Single replacements in a nanobody against a WYL domain-containing protein

The target is a WYL domain-containing protein from Bacillaceae.

Target sequence: MDGLLQRSIEENIPLEMIYLSENQELSQRKLIIKDLNDEYIIAYCLLRKQIRTFRRENILSIMPENRSKRPFLH

Starting nanobody, numbered sequentially along the chain: QVQLQESGGGLVQPGGSLRLSCAASGFDFGYVDDNWVRQAPGEGREWVSSIIRRTGSTYYADSVKGRFTIARDNVKNTLYLLMDSLKSDDTAVYYCARAKPETGAGSDGYDSWGQGTQVTVSS

A model of the two together, with the target as the first chain:
């Protein structure tokens, strides 16, 4: 798992992430990972064009962008 | 809860420099990043730069990379934006903004904003 995150950092590869919010709602995000630690990822959100921080424990899945055609949420 | 006050704006010539400050007062726990955002007349808000409190890592929009420097003084709880090589396109109201880690969908990601400081670069 960390291999894909690290590759996104090194190669500027967009990822698709399914994220579970604290209120139990799912969202799909398109991101380029900029940094990470044990608690967070720090990513550039392609839709919002800004840096966002996400809790690692709330990431349900992450995959290269070319696998998704219809995001749940922009 | 937290109150943010920007300062340091003004009128400058192209190629000039300014340093913006953002002082924070009040309850300032739970925030993981500090941000500068700007809004030019008649336009939406544009992210400029971020600094991550825990790591000190800095990030810049392509339009300002190499010209602007973000910094944070943890003791004074003050955020700075050092702006060099200013261009007319940099004319905007500059805001500091704070965000917490994402906990929900559809959020803009910023929980707190300052009042803004005007930067004008005369052509």
């Amino acid at each position: 798992m960390d291999g894909l995150l690290q590759r996104s950092i090194e190669e500027n590869i967009p990822l698709e992430m399914i994220y579970l919010s604290e209120n139990q709602e799912l969202s799909q995000r398109k991101l380029i990972i900029k940094d990470l630690n044990d608690e967070y990822i720090i990513a550039y959100c392609l839709l919002r064009k800004q840096i966002r921080t996400f809790r690692r424990e709330n990431i349900l899945s992450i995959m290269p962008e070319n696998r998704s055609k219809r995001p749940f949420l922009h | 809860q937290v109150q943010l006050q920007e300062s340091g704006g003004g009128l400058v010539q192209p190629g000039g420099s300014l340093r913006l400050s953002c002082a924070a007062s009040g309850f300032d726990f739970g925030y993981v990043d500090d941000n500068w955002v700007r809004q030019a007349p008649g336009e939406g808000r544009e992210w400029v730069s971020s600094i991550i409190r825990r790591t000190g890592s800095t990030y810049y929009a392509d339009s300002v990379k190499g010209r602007f420097t973000i910094a944070r003084d943890n003791v004074k709880n003050t955020l700075y934006l050092l702006m060099d090589s200013l261009k007319s396109d940099d004319t905007a109201v500059y805001y500091c903004a704070r965000a917490k880690p994402e906990t929900g969908a559809g959020s803009d990601g910023y929980d707190s904003w300052g009042q803004g400081t005007q930067v004008t670069v005369s052509s």

All structures and binding outcomes here are computational estimates, and none has been measured.

Trial 1 makes the replacement D108I in the binder's CDR3, and it ranks about level with the starting design. Aspartate and isoleucine both hydrogen-bond to target Q50 through their backbone, which may be why the swap is tolerated. Elsewhere, binder R54 comes against target N37, while binder W47 leaves target Y44. The starting design remains the template, meaning the best design so far, on which the next replacement is made.

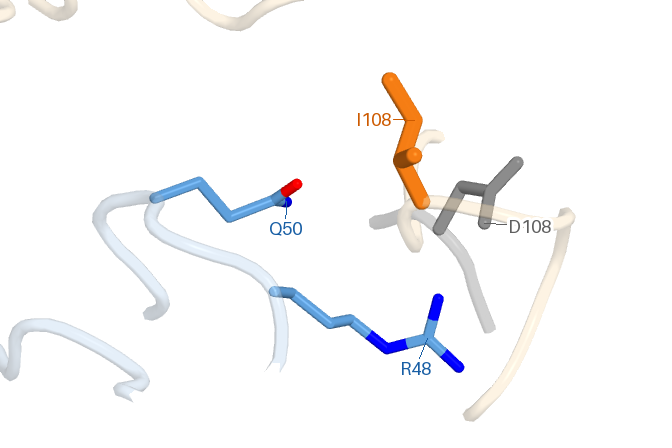
D108I beside target R48 and Q50, with the old side chain in gray, the new one in orange and target residues in blue. Each close-up shows one of several predicted models, with close polar atoms joined by dashes; the text counts only contacts that most of the models share.

Trial 2, A105S in CDR3, leaves predicted binding essentially unchanged. The alanine only grazes target R29, whereas the serine has a backbone hydrogen bond to target R48. That bond brings no evident advantage, and the template keeps alanine.

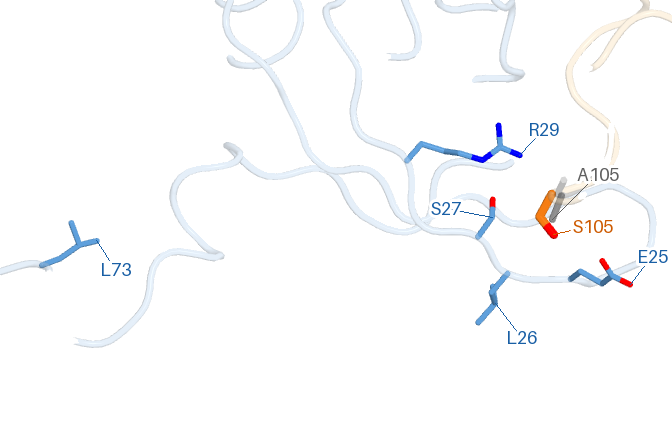
A105S with target E25, L26, S27, R29 and L73.

Trial 3 tries E102Y in CDR3, and the calculation has no real preference. The glutamate forms a salt bridge with target R52, rests against F54, and uses its backbone to hydrogen-bond to target Y19 and T53. Tyrosine keeps the backbone bonds, lies against target Y19, R29, R52 and F54, and hydrogen-bonds to R29. Binder K100 also gains a backbone bond to target R52, and binder R54 meets target N37. These gains plausibly offset the lost salt bridge. E102 stays.

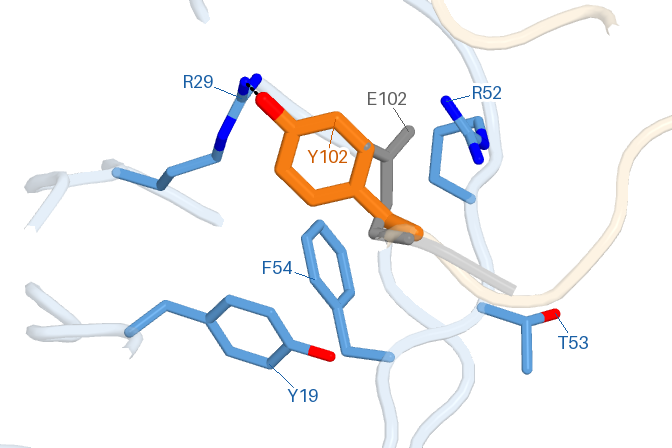
E102Y among target Y19, R29, R52, T53 and F54.

Trial 4, G106I in CDR3, performs about as well as the template in silico. Glycine makes only a glancing contact with target R29, and isoleucine finds no consistent partner. The added hydrophobic bulk seems to go unused, and it is not kept.

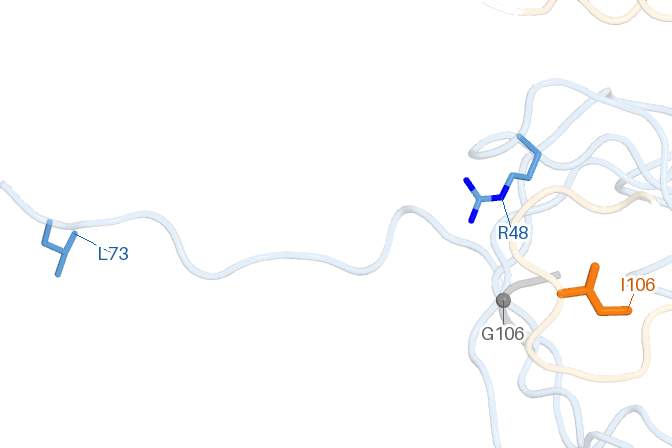
G106I with target R48 and L73.

Trial 5 introduces D33Q in CDR1 and is predicted to bind far more tightly. The aspartate hardly reaches target T53. Glutamine, longer by a methylene and neutral, hydrogen-bonds to T53 and to the backbone of target I51, while also lying against I51. Binder R54 picks up target N37 as well. The likely explanation is that the longer side chain spans the gap to this target strand without bringing a charge up to a hydrophobic residue. D33Q enters the template.

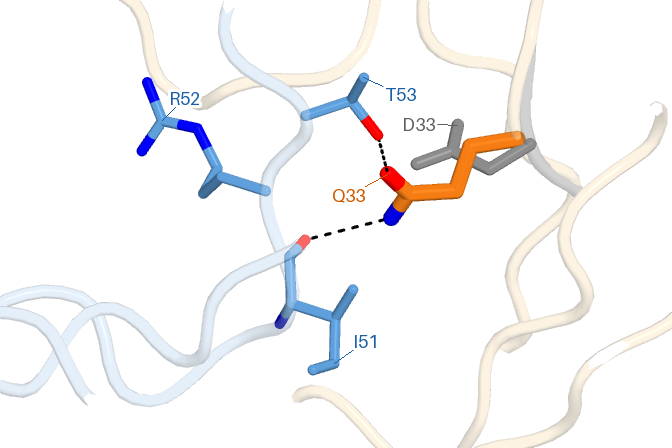
D33Q next to target I51, R52 and T53.

Trial 6, Q33S, ranks lower than the new template. Serine makes none of glutamine's contacts with target I51 and T53. Binder R54 also loses touch with target N37, and binder E102 with target R29, which it contacts in this template. Being neutral and polar is apparently not enough when the side chain is this short, so Q33 stays.

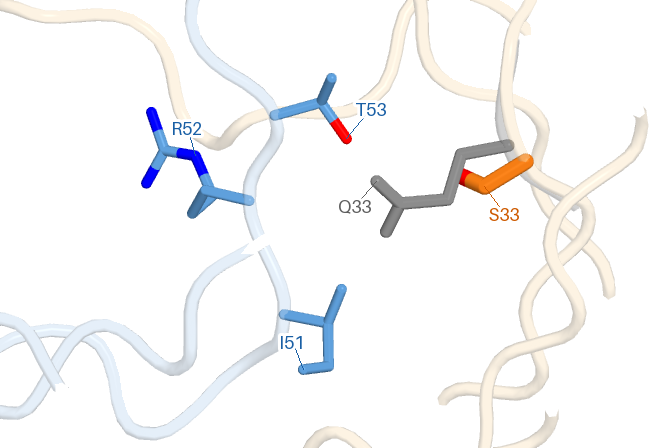
Q33S next to target I51, R52 and T53.

Trial 7 makes F29P in CDR1, and the result is expected to be a stronger binder. Neither phenylalanine nor proline has a lasting contact with the target, so the contacts do not explain the gain. Proline restricts the backbone and might steady the loop leading to binder V32 and Q33, but that is conjecture. The template now carries F29P+D33Q.

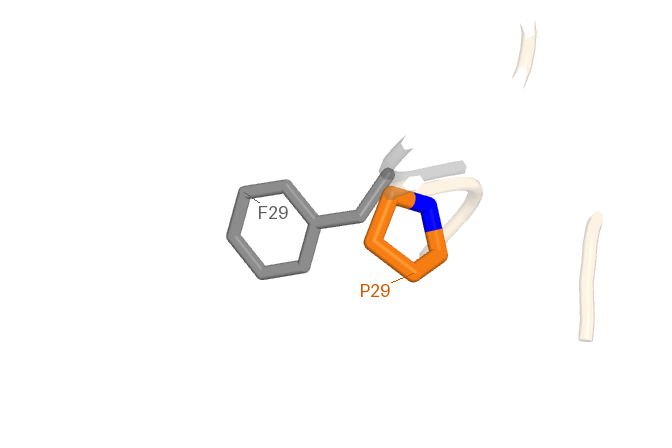
F29P, with no target residue near enough to be drawn.

Trial 8, Q33D, restores the original aspartate and is strongly disfavored by the calculation. The hydrogen bonds to target I51 and T53 and the close fit against I51 give way to a faint brush with T53. This mirrors trial 5 and indicates that the position matters with binder P29 in place too. The template keeps glutamine.

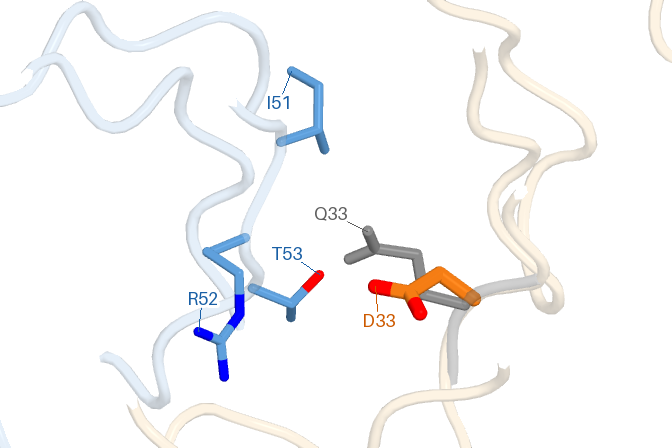
Q33D next to target I51, R52 and T53.

Trial 9 puts G109S into CDR3 and underperforms in silico. Glycine sits at the edge of contact with target Q50 and R52, and serine only skims R52. The larger changes are in the neighbors: binder S107 and D108 lose their backbone hydrogen bonds to target R48 and Q50, respectively, although binder Y110 gains a bond to the backbone of target I51. Even a small side chain may disturb how this loop lies. G109 is retained.

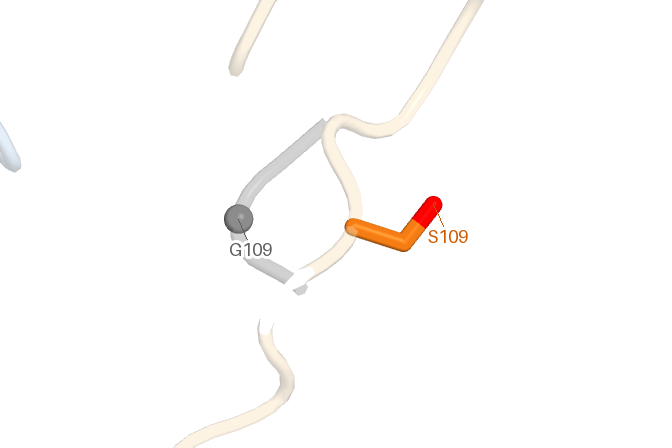
G109S, with the old binder overlaid on the new pose and no target residue near enough to be drawn.

Trial 10, Y59D in CDR2, is predicted to bind much more weakly. In the template, the tyrosine spreads across target K34, I42 and I51, whereas aspartate reaches only I51. Binder D108 also loses its backbone bond to target Q50. An acid near a lysine can look attractive, but no salt bridge with K34 appears. This patch probably suits a broad ring that can cover the isoleucines and the lysine's aliphatic stem, and Y59 stays.

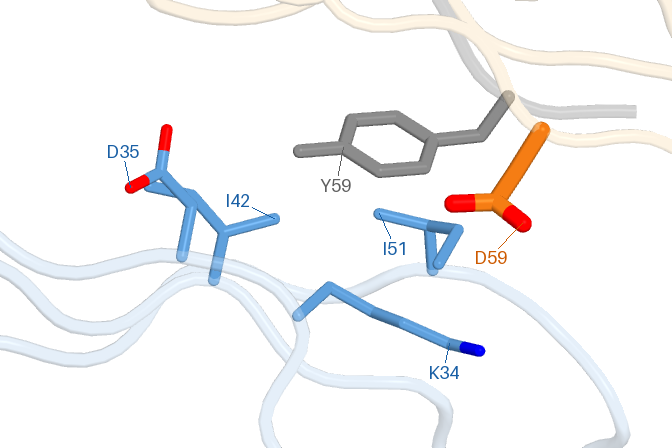
Y59D with target K34, D35, I42 and I51.

Trial 11 tries G109T, which ranks below the template. Like serine, threonine only skims target R52, and the backbone bond from binder D108 to target Q50 disappears. D108 now leans on target R48 and binder Y110 bonds to the backbone of target I51, but these apparently fail to compensate. Glycine is kept again.

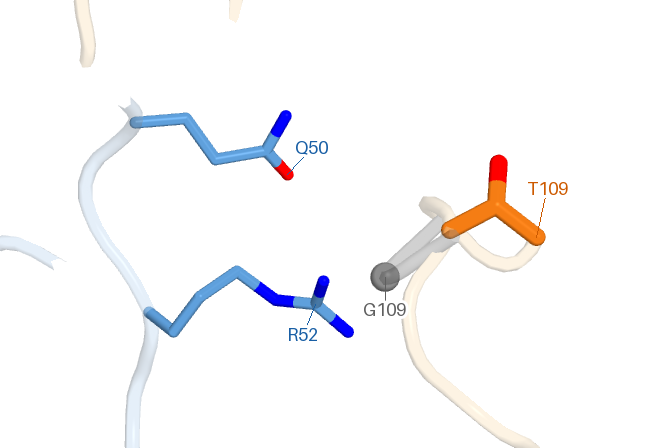
G109T near target Q50 and R52.

In trial 12, D108R gives what is expected to be a weaker binder. The backbone bond to target Q50 is lost, the new arginine sits close to target R48, and binder E102 no longer rests against target R29. Since isoleucine is tolerated here on the starting design, repulsion between positive charges is a likelier cause than removal of the acid. The template is unchanged.

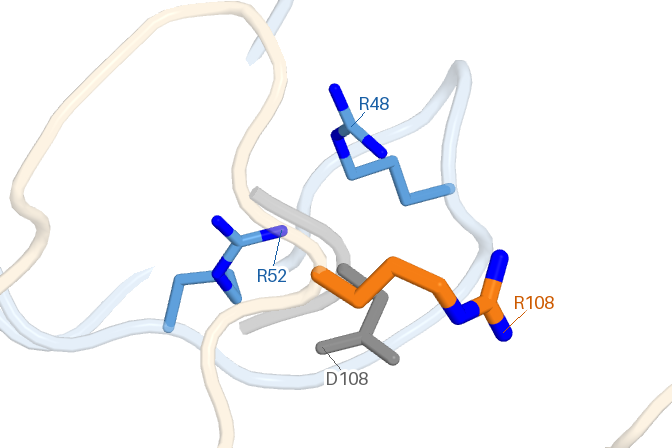
D108R near target R48 and R52.

Trial 13, Q33M, comes out about even with the template. Methionine lies against target I51 and T53 without glutamine's hydrogen bonds. Binder R54 gains a salt bridge with target D38, while binder S50 and P101 lose contact with target I51 and Y40, respectively. Set beside serine and aspartate, this suggests that reach and fit at position 33 matter more than hydrogen bonding itself, though the other shifts blur the comparison. Q33 remains.

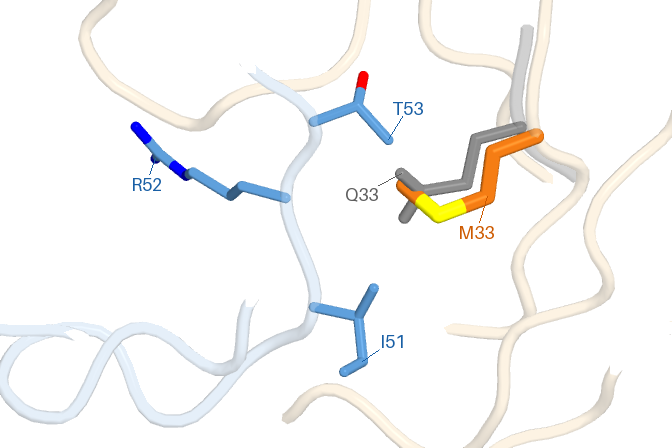
Q33M next to target I51, R52 and T53.

Trial 14 makes E102I, and the calculation disfavors it. In this template, the glutamate forms salt bridges with both target R29 and R52. Isoleucine keeps the backbone bonds to target Y19 and T53 and sits against Y19, R52 and F54, but it cannot pair with either arginine's charge. Meanwhile, binder D108 moves its backbone bond from target Q50 to R52, and binder P101 meets target T53. The lost salt bridges are the probable cost, and E102 stays.

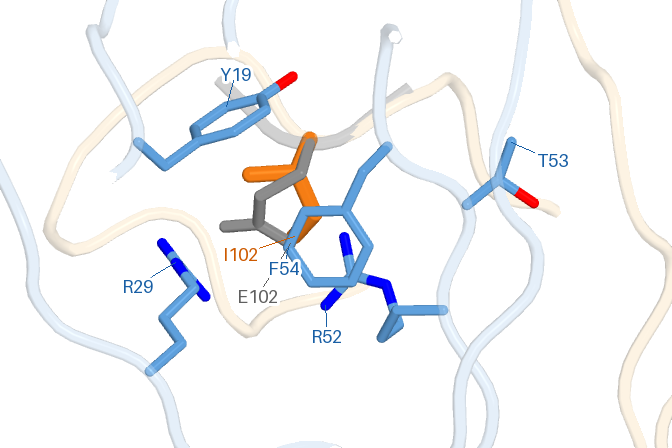
E102I among target Y19, R29, R52, T53 and F54.

Trial 15, E102L, ranks far lower and is also dropped. Leucine holds the same backbone bonds and touches target R29, R52 and F54, again without salt bridges. Binder T103 loses its close fit against target E22, and binder D108 trades its bond to target Q50 for a salt bridge with R48. Taken with the tolerated tyrosine, this suggests that position 102 needs a polar group able to engage the target's arginines. The contacts do not clearly show why leucine costs more than isoleucine.

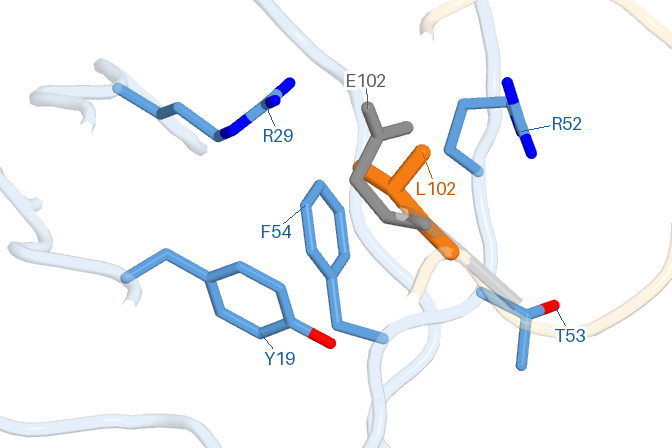
E102L among target Y19, R29, R52, T53 and F54.

Trial 16, T103S in CDR3, makes no appreciable difference to predicted binding. Both residues rest against target E22 and share a backbone-to-backbone hydrogen bond with it. Threonine's methyl group therefore seems dispensable, but the template keeps T103.

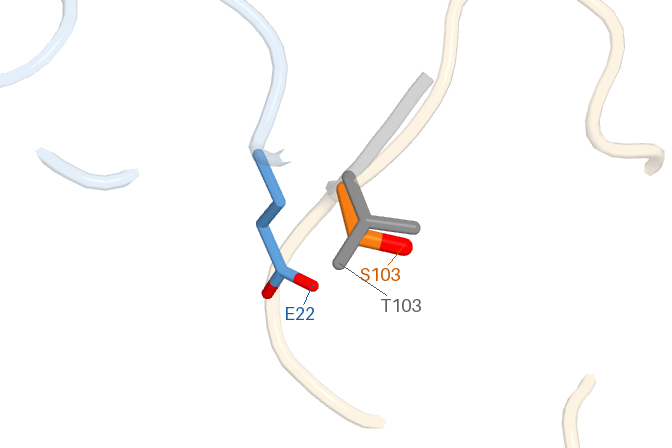
T103S beside target E22.

Trial 17 introduces G109E and underperforms by a wide margin in silico. The glutamate scarcely meets target R52 and forms no salt bridge with it. Binder D108 and Y110 both give up contacts with target Q50, and D108 pairs with target R48 instead. Every side chain tried at 109 costs the D108 backbone bond to Q50, which points to a loop shape that depends on glycine's small size or flexibility. G109 stays.

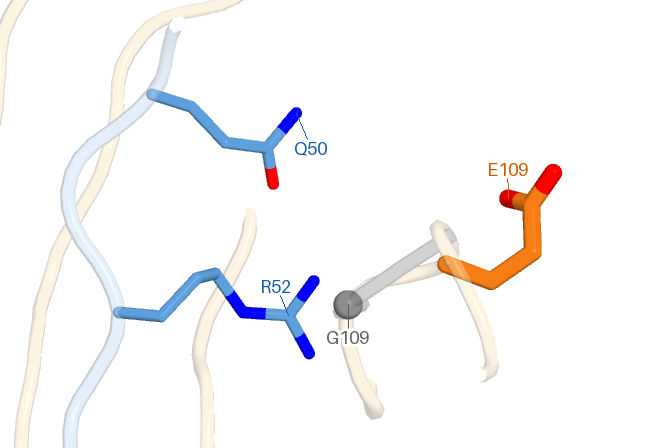
G109E near target Q50 and R52.

Trial 18, I52V in CDR2, is predicted to bind more weakly. Both side chains touch target I42, so no lost partner explains the drop. Valine is a carbon smaller and may simply cover that hydrophobic surface less fully. The template keeps I52.

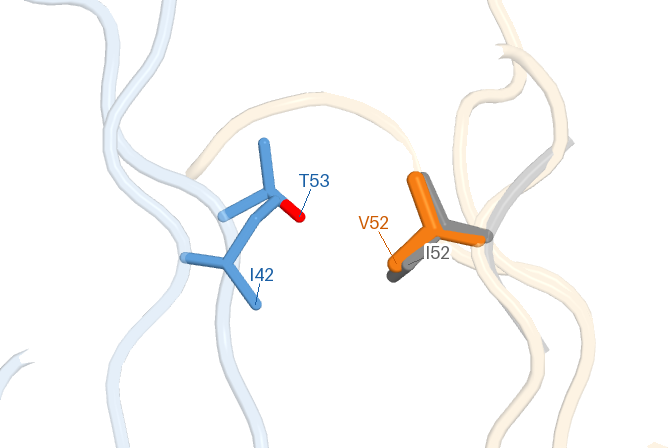
I52V with target I42 and T53.

The best design overall is F29P+D33Q. It ranks far higher than the starting nanobody, and its interface is predicted with moderate confidence.

Final sequence: QVQLQESGGGLVQPGGSLRLSCAASGFDPGYVQDNWVRQAPGEGREWVSSIIRRTGSTYYADSVKGRFTIARDNVKNTLYLLMDSLKSDDTAVYYCARAKPETGAGSDGYDSWGQGTQVTVSS

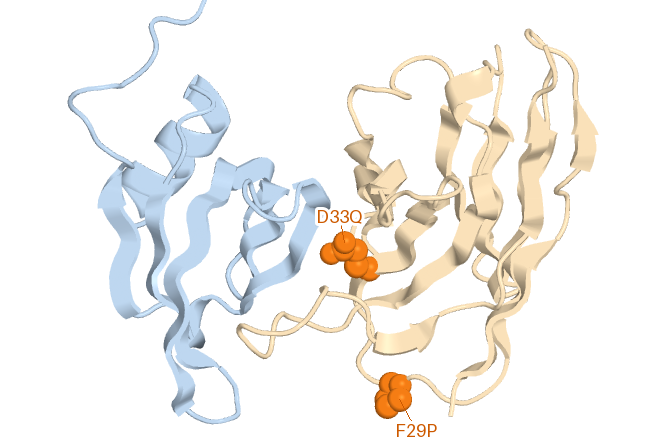
The whole final complex, with the target in pale blue, the binder in pale orange and the side chains of F29P+D33Q as orange spheres.

Against this target, the predictions favor a binder that covers the strand surface around target I42, I51 and T53. Binder position 33 does best with a long, uncharged side chain, glutamine or methionine, and worse with short serine or aspartate. In CDR2, the calculation prefers aromatic Y59 to aspartate and the fuller I52 to valine. Binder V32, W47 and S50 also line this surface, though they are untested. Proline is favored over phenylalanine at binder position 29 despite having no steady contact.

In CDR3, the predictions favor a residue at 102 that can make polar contact with the target's R29 and R52 region. Glutamate does so, and tyrosine matches it on the starting design, while isoleucine and leucine are best avoided. They also favor glycine at 109, with binder D108 and Y110 held against target Q50, and disfavor arginine at 108 beside target R48. Binder positions 103, 105 and 106 each tolerate the replacement tried, with no predicted gain.